Scientist: A tyrosine stands out at this site, on a strand near a phenylalanine and two positively charged residues. The target is a BclA C-terminal domain-containing protein from Clostridium, and the design is a 68-residue minibinder.

Target sequence: MSNEMCNECNHCITSREAELSSPQLQNVFAGNPLYLGLAIVGGQGPSIIYDVTGNLFLNRGLYLVSYSTSAVWTTTPYGTNEAIIGLTLNNVLLADSVSQVEIPPQTTDVGPVPFKLNLAKTILVRVTSNYSRLKLVNESNQVMGFVNTVLTLVKLD

Starting binder: MSDSEMEYIIDKYIDPFADEAQKNPDDEEVWNGLPAYGKFRQGRASPEDRERTRKLARRIIEFVERQQ

In silico complex, binder last:
């Protein structure tokens, strides 16, 4: 087995990965993407490009995507009693990516009720067009606070 | 164009611009600008990366002007 075989193995199993982390509190309007921070690992390779505003541009391929965040109380959280987060690909919600959790009722009489609730999901994402945009989005019907947001992805092919 | 102007233009319009630009995935000037912009925002841009970022910003300005 030659050194050339070792080089070929390096090129053919898994091509790209990225890990992004934003531990700080962010208040995210309904329908807006979460800020994913700076890439800790990868994210500027040929198949995965992070634009620093919340978009991951992905080339065609199959990706294993995992996210975790904690929904927290904001100053004016009026709406339904759910915190909902999901991934969008080219602004289309990926139904299998949705995570949701019930939050304590928020009323104007008592003021905001504190909470910190984890939302996480791991799914496979098939990207069929180069330069597709992946976002992690507040799918709640109200503004929501998020802390300790992490997203990882690995291109499997 | 100043660094802050490039950041403003790209950050504000990249989403609607990408929707239109994706129709031409072979447009290297546009798509080579994205990795360059990433390096620019991280303080790691070479002179070539800065020029590619500037070209991307100008393409976005042209797109915005066509929408008016």
């Amino acid at each position: 087995m030659s050194n050339e075989m070792c080089n070929e193995c390096n090129h053919c199993i898994t091509s790209r990965e990225a890990e992004l982390s934003s531990p700080q509190l962010q208040n995210v309007f309904a329908g807006n993407p979460l800020y994913l921070g700076l890439a800790i690992v990868g994210g500027q390779g040929p198949s995965i490009i992070y634009d620093v505003t919340g978009n991951l541009f992905l080339n065609r391929g199959l990706y294993l995507v995992s996210y975790s965040t904690s929904a927290v109380w904001t100053t004016t959280p009026y709406g339904t009693n759910e915190a909902i987060i999901g991934l969008t690909l080219n602004n289309v919600l990926l139904a299998d990516s949705v995570s949701q959790v019930e939050i304590p009722p928020q009323t104007t009489d008592v003021g905001p009720v504190p909470f910190k609730l984890n939302l996480a999901k791991t799914i496979l994402v098939r990207v069929t067009s180069n330069y597709s945009r992946l976002k992690l989005v507040n799918e709640s019907n109200q503004v929501m606070g998020f802390v300790n947001t992490v997203l990882t992805l690995v291109k499997l092919d | 164009m100043s660094d802050s102007e490039m950041e403003y233009i790209i950050d504000k319009y990249i989403d609607p611009f990408a929707d239109e630009a994706q129709k031409n995935p072979d447009d290297e000037e546009v798509w080579n600008g994205l990795p360059a912009y990433g390096k620019f925002r991280q303080g790691r841009a070479s002179p070539e990366d800065r020029e590619r970022t500037r070209k991307l910003a100008r393409r976005i300005i042209e797109f915005v002007e066509r929408q008016q």

How do they meet?

Colleague: Every structure and binding effect here is predicted by computation, not measured. The tyrosine is target Y131, which, along with F57, touches W31 on the binder's helix 2. On helix 1, binder D15 forms salt bridges with target R133 and K135, and binder D19 with R133.

Scientist: The first trial is P35A, in helix 2. What happens?

Colleague: Computed binding goes up. Alanine rests against target I49 as proline did, and probably suits the helix better. Binder I14 now reaches target F57 and binder A21 reaches target Y131, while binder A18 leaves F57 and binder D11 shifts from target T53 toward D51. This becomes the current lead.

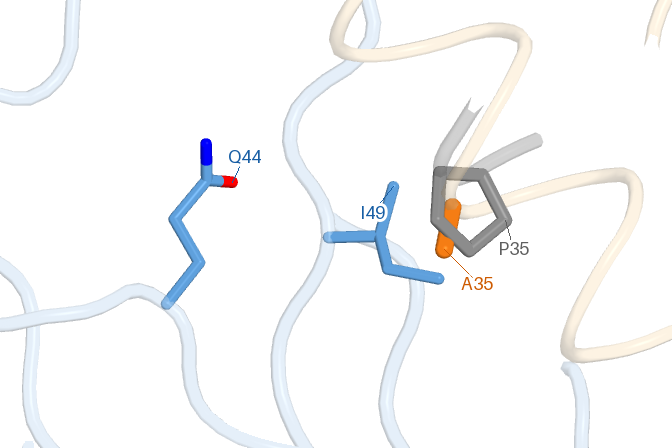
P35A near target Q44 and I49, with the old side chain gray, the new one orange and target residues blue. Each close-up shows one of several predicted models, with close polar atoms joined by dashes; the text counts only contacts that most of the models share.

Scientist: What about Q42Y, further along that helix?

Colleague: It sends computed binding far down. The glutamine touches target L38 and V52 and hydrogen-bonds to the backbone of target Y50. With tyrosine, the binder has no reliable placement, perhaps because a bulky ring cannot stand in for that amide.

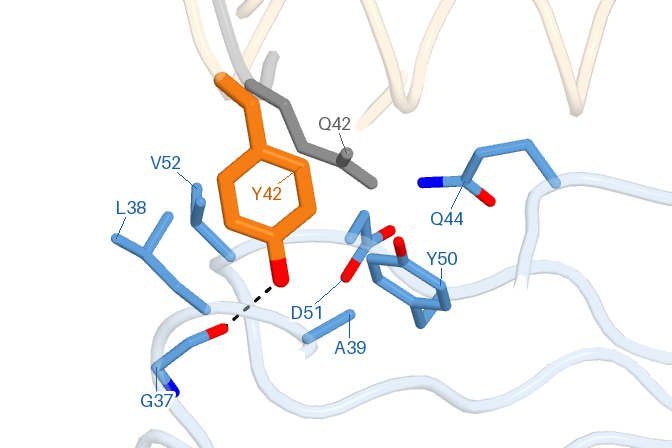
Q42Y with target G37, L38, A39, Q44, Y50, D51 and V52.

Scientist: And D19Q in helix 1, with D27G in the following loop?

Colleague: Computed binding goes down steeply, and the docking becomes uncertain. Glutamine lacks the charge for D19's salt bridge to target R133. Glycine may loosen the loop where D27's backbone hydrogen-bonds to target Y131. Either could be responsible.

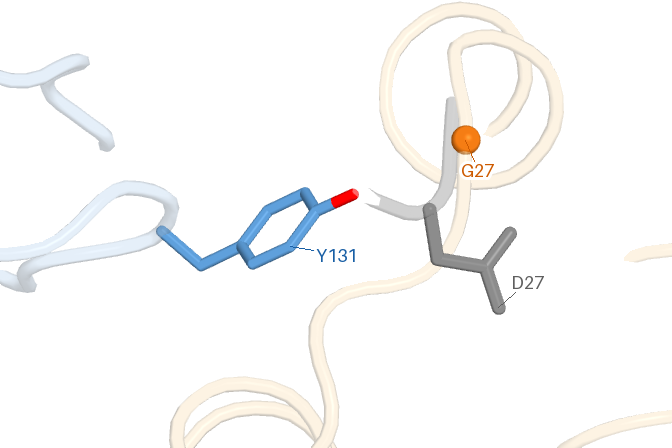
D27G beside target Y131.

Scientist: How do Q22E, P25R and L34M fare together?

Colleague: Computed binding goes a long way down, with no trustworthy arrangement predicted. In the current lead, Q22 hydrogen-bonds to target S132 and the N130 backbone, P25's backbone bonds to target N130 and Y131, and L34 lies against target F57. With all of them changed, blame cannot be assigned.

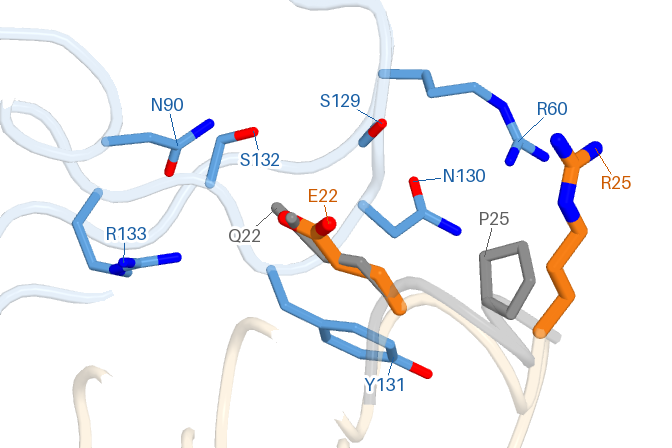
Q22E and P25R, laid onto the earlier design's pose, with target R60, N90 and S129 through R133.

Scientist: What does D11S do in helix 1?

Colleague: Up goes computed binding. The aspartate sat near target D51, negative beside negative. Serine makes no lasting contact with the target, so the benefit probably comes from removing repulsion. The current lead takes on this swap.

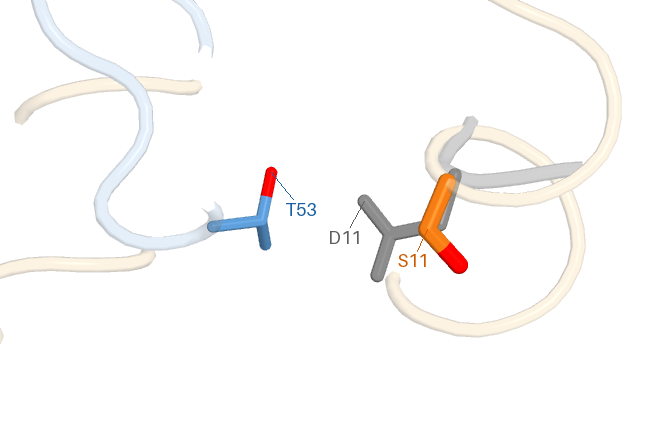
D11S near target T53.

Scientist: Next are K39R in helix 2, and R44T and S46T in the loop beyond.

Colleague: With these, computed binding goes up. Binder K39 only grazed target Q44, whereas arginine lies against it and hydrogen-bonds to its backbone. Binder position 44 still just brushes that glutamine, and 46 has no regular partner. Elsewhere, binder D15 gains a hydrogen bond to target N91, binder D26 a salt bridge to target R60, and binder Y37 a contact with target F57. Arginine's longer reach may help, but no swap is tested separately. All three enter the current lead.

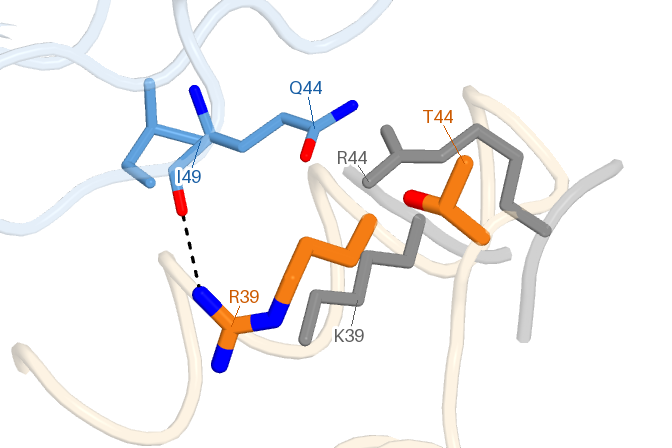
K39R and R44T with target Q44 and I49.

Scientist: And A18V, back in helix 1?

Colleague: Computed binding goes sharply down. Alanine sits against target R133, and valine touches Y131 as well. However, binder D15 loses target N91 and binder Y37 loses target F57. A branched side chain may wedge the surfaces apart here.

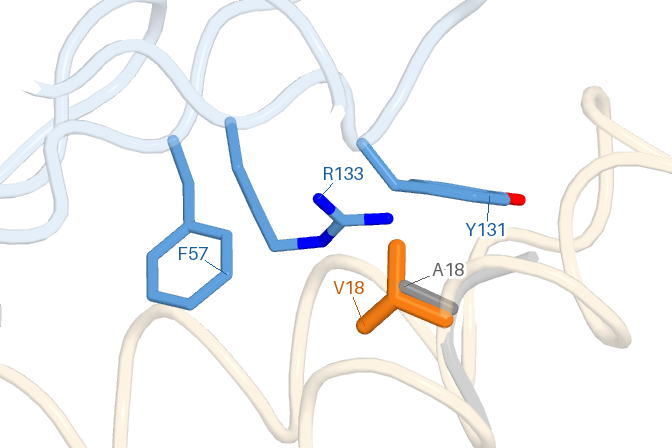
A18V among target F57, Y131 and R133.

Scientist: What about I14L with L34F, one on each helix?

Colleague: The pair takes computed binding far down. Leucine at 14 still meets target F57. Binder L34 touched both F57 and Y131, but phenylalanine keeps only Y131. Binder Y37 also leaves F57, and binder P25 loses its backbone bond to Y131. Shape seems to matter as well as hydrophobicity, though the swaps are not separated.

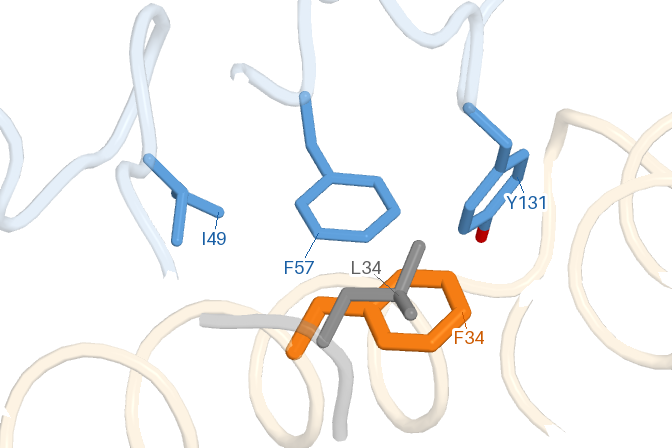
L34F with target I49, F57 and Y131.

Scientist: What comes of A35R, G38K and R41S, all in helix 2?

Colleague: Computed binding goes down heavily. Binder R35 keeps target I49 and adds a hydrogen bond to the G45 backbone. Binder K38 bonds to the backbones of target G43 and Y50, where glycine hardly made contact. Binder S41 keeps target V52 but gives up D51. Meanwhile, binder P25 and L34 lose contacts with target Y131, and Y37 with F57. The long side chains may gain their bonds by displacing the helix.

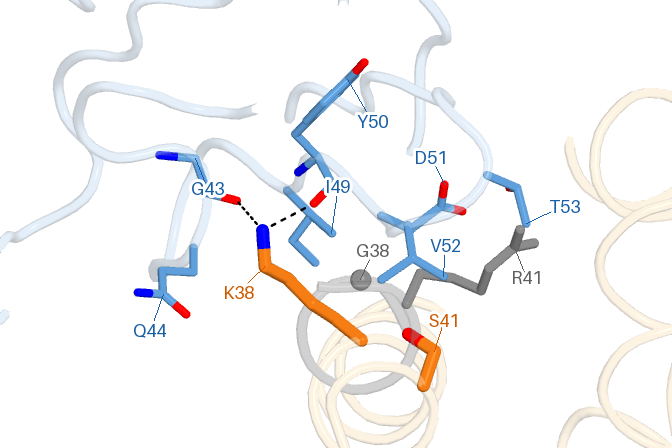
G38K and R41S with target G43, Q44 and I49 through T53.

Scientist: And Q22I, in helix 1?

Colleague: That brings computed binding down by a wide margin. Isoleucine keeps the contact with target Y131 but loses S129, and its side chain cannot hydrogen-bond to S132 or the N130 backbone. This spot appears to need a polar tip.

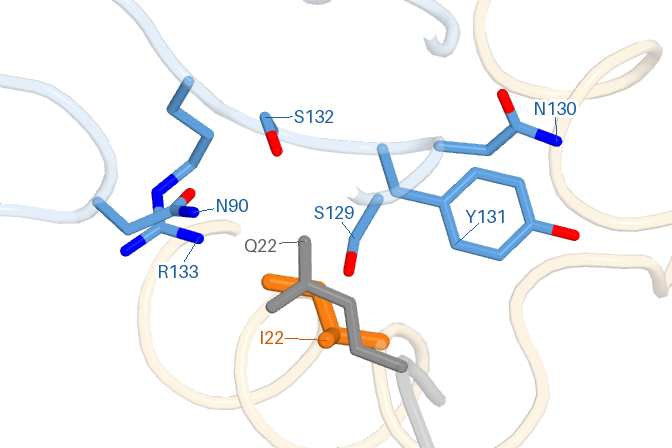
Q22I with target N90 and S129 through R133.

Scientist: How does A35T fare in helix 2?

Colleague: Computed binding goes down. Threonine still touches target I49, but binder D15 loses target N91 and binder Y37 loses target F57. Since alanine also beats proline, a small, helix-friendly residue seems to fit best.

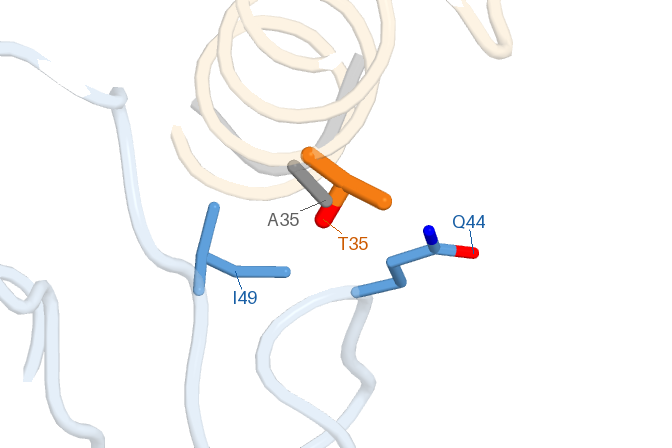
A35T beside target Q44 and I49.

Scientist: What about Q22R, D27S and R41N, spanning both helices and their loop?

Colleague: Together they push computed binding far down. Binder R22 trades glutamine's hydrogen bonds for one to target N90 and brings positive charge near target R133. Binder S27 preserves the backbone bond to target Y131, while binder N41 keeps target V52 but loses D51. Binder D26's salt bridge to target R60 also goes. Repulsion is plausible, but this trial does not isolate it.

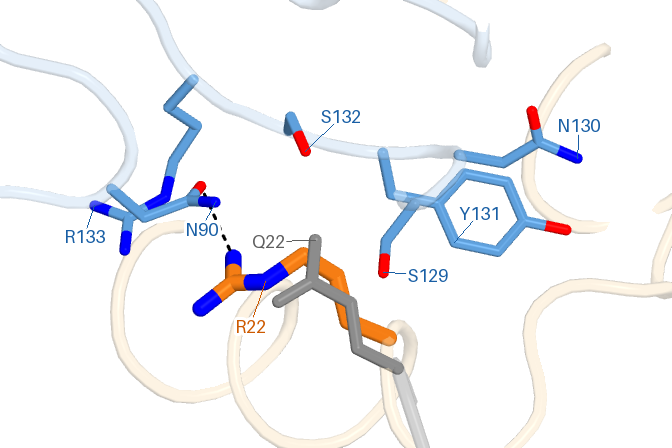
Q22R with target N90 and S129 through R133.

Scientist: And E7L in helix 1, with T44N in the loop after helix 2?

Colleague: Computed binding goes up, so both join the current lead. Position 7 has no consistent target contact either way, and asparagine skims target Q44 as threonine did. Binder R41 newly touches target T53, but the contacts do not really explain the gain.

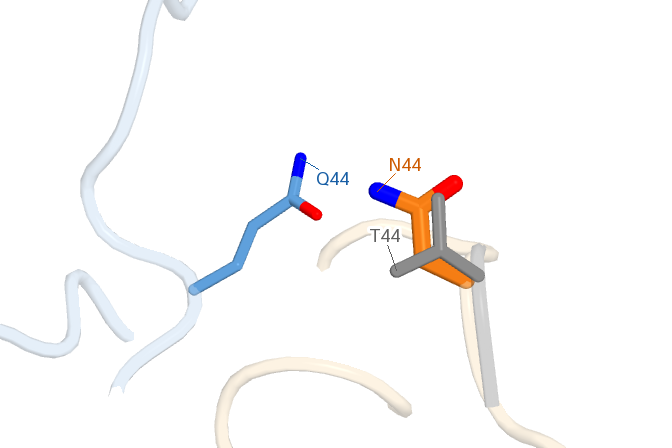
The binder's T44N near target Q44.

Scientist: What happens with P25Y in the loop between the helices and W31Y in helix 2?

Colleague: Computed binding goes down drastically. Tyrosine at 25 loses proline's backbone bonds to target N130 and Y131. Binder W31 spreads over target P46, S47, I49, F57, L58, N59 and Y131, and hydrogen-bonds to the P46 backbone. The smaller tyrosine keeps only N59 and Y131, adding a bond to N130. Both losses probably matter, in unknown shares.

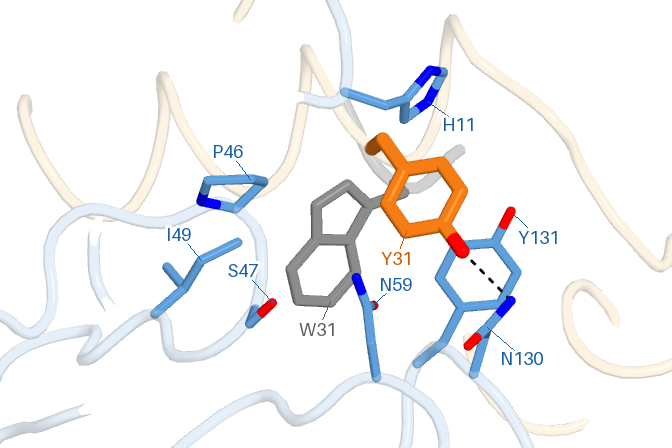
W31Y with target H11, P46, S47, I49, N59, N130 and Y131.

Scientist: And A18E in helix 1, with Q42N in helix 2?

Colleague: Far down goes computed binding, and the binder's position becomes unclear. Glutamate could in principle pair with target R133, but may not fit where alanine does. Asparagine may be too short for Q42's bonds to the backbones of target G43 and Y50. Both explanations are tentative.

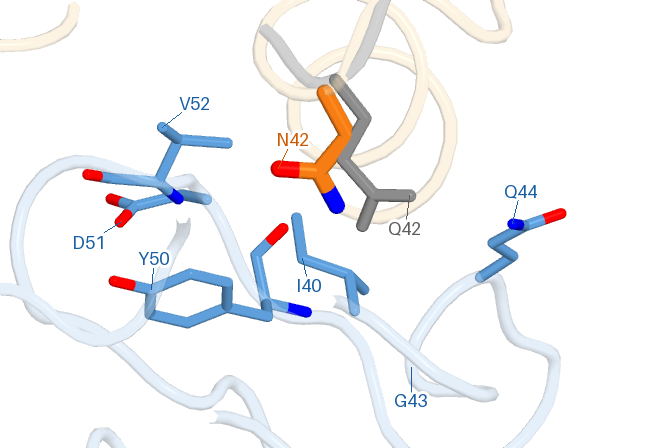
Q42N, laid onto the earlier design's pose, with target I40, G43, Q44, Y50, D51 and V52.

Scientist: What does Q22R do alone?

Colleague: By itself, it drives computed binding steeply down. Arginine again bonds to target N90 in place of S132 and the N130 backbone, and sits near positive R133. Binder D26 again loses target R60. Since neutral isoleucine also fares poorly, the missing glutamine bonds probably matter beyond any repulsion.

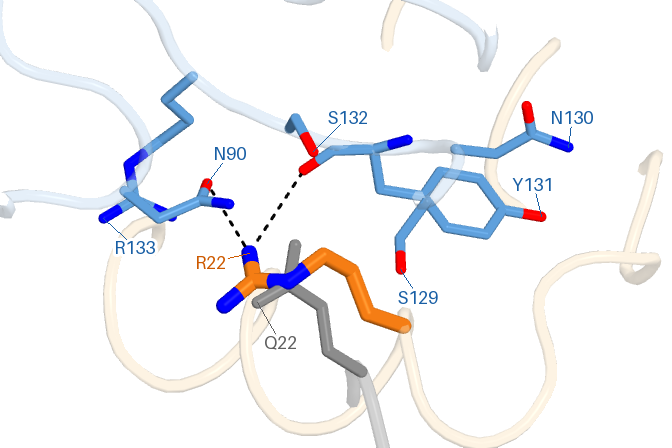
Q22R as a lone swap, with target N90 and S129 through R133.

Scientist: Which design is best overall?

Colleague: The one carrying E7L, D11S, P35A, K39R, R44N and S46T. Its computed binding is far above the start's, and its interface is confidently predicted.

Final binder: MSDSEMLYIISKYIDPFADEAQKNPDDEEVWNGLAAYGRFRQGNATPEDRERTRKLARRIIEFVERQQ

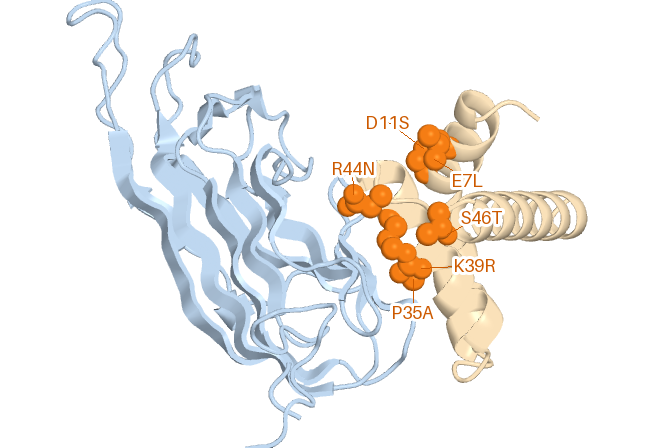
The final complex, with the target pale blue, the binder pale orange and side chains that differ from the start as orange spheres.

Scientist: So what does this target want from a binder?

Colleague: The predictions favor covering target I49, F57 and Y131 with well-fitted hydrophobic side chains: binder W31, supported by I14, L34 and Y37. Around them, they favor acids at binder 15, 19 and 26, facing target R133, K135 and R60, and glutamines at binder 22 and 42 to hydrogen-bond with the target backbone. Binder P25 and D27 hold the target's N130 and Y131 stretch through backbone bonds, while binder R39 and R41 reach target Q44 and D51 through T53. Several of these preferences rest on contacts or combined swaps alone.

The clearest lessons from single swaps are to keep alanine at binder 18 and 35, and to avoid an acid at 11 near target D51, isoleucine or arginine at 22, and a bulky ring at 42. Added contacts are not favored when they come at the cost of the existing fit.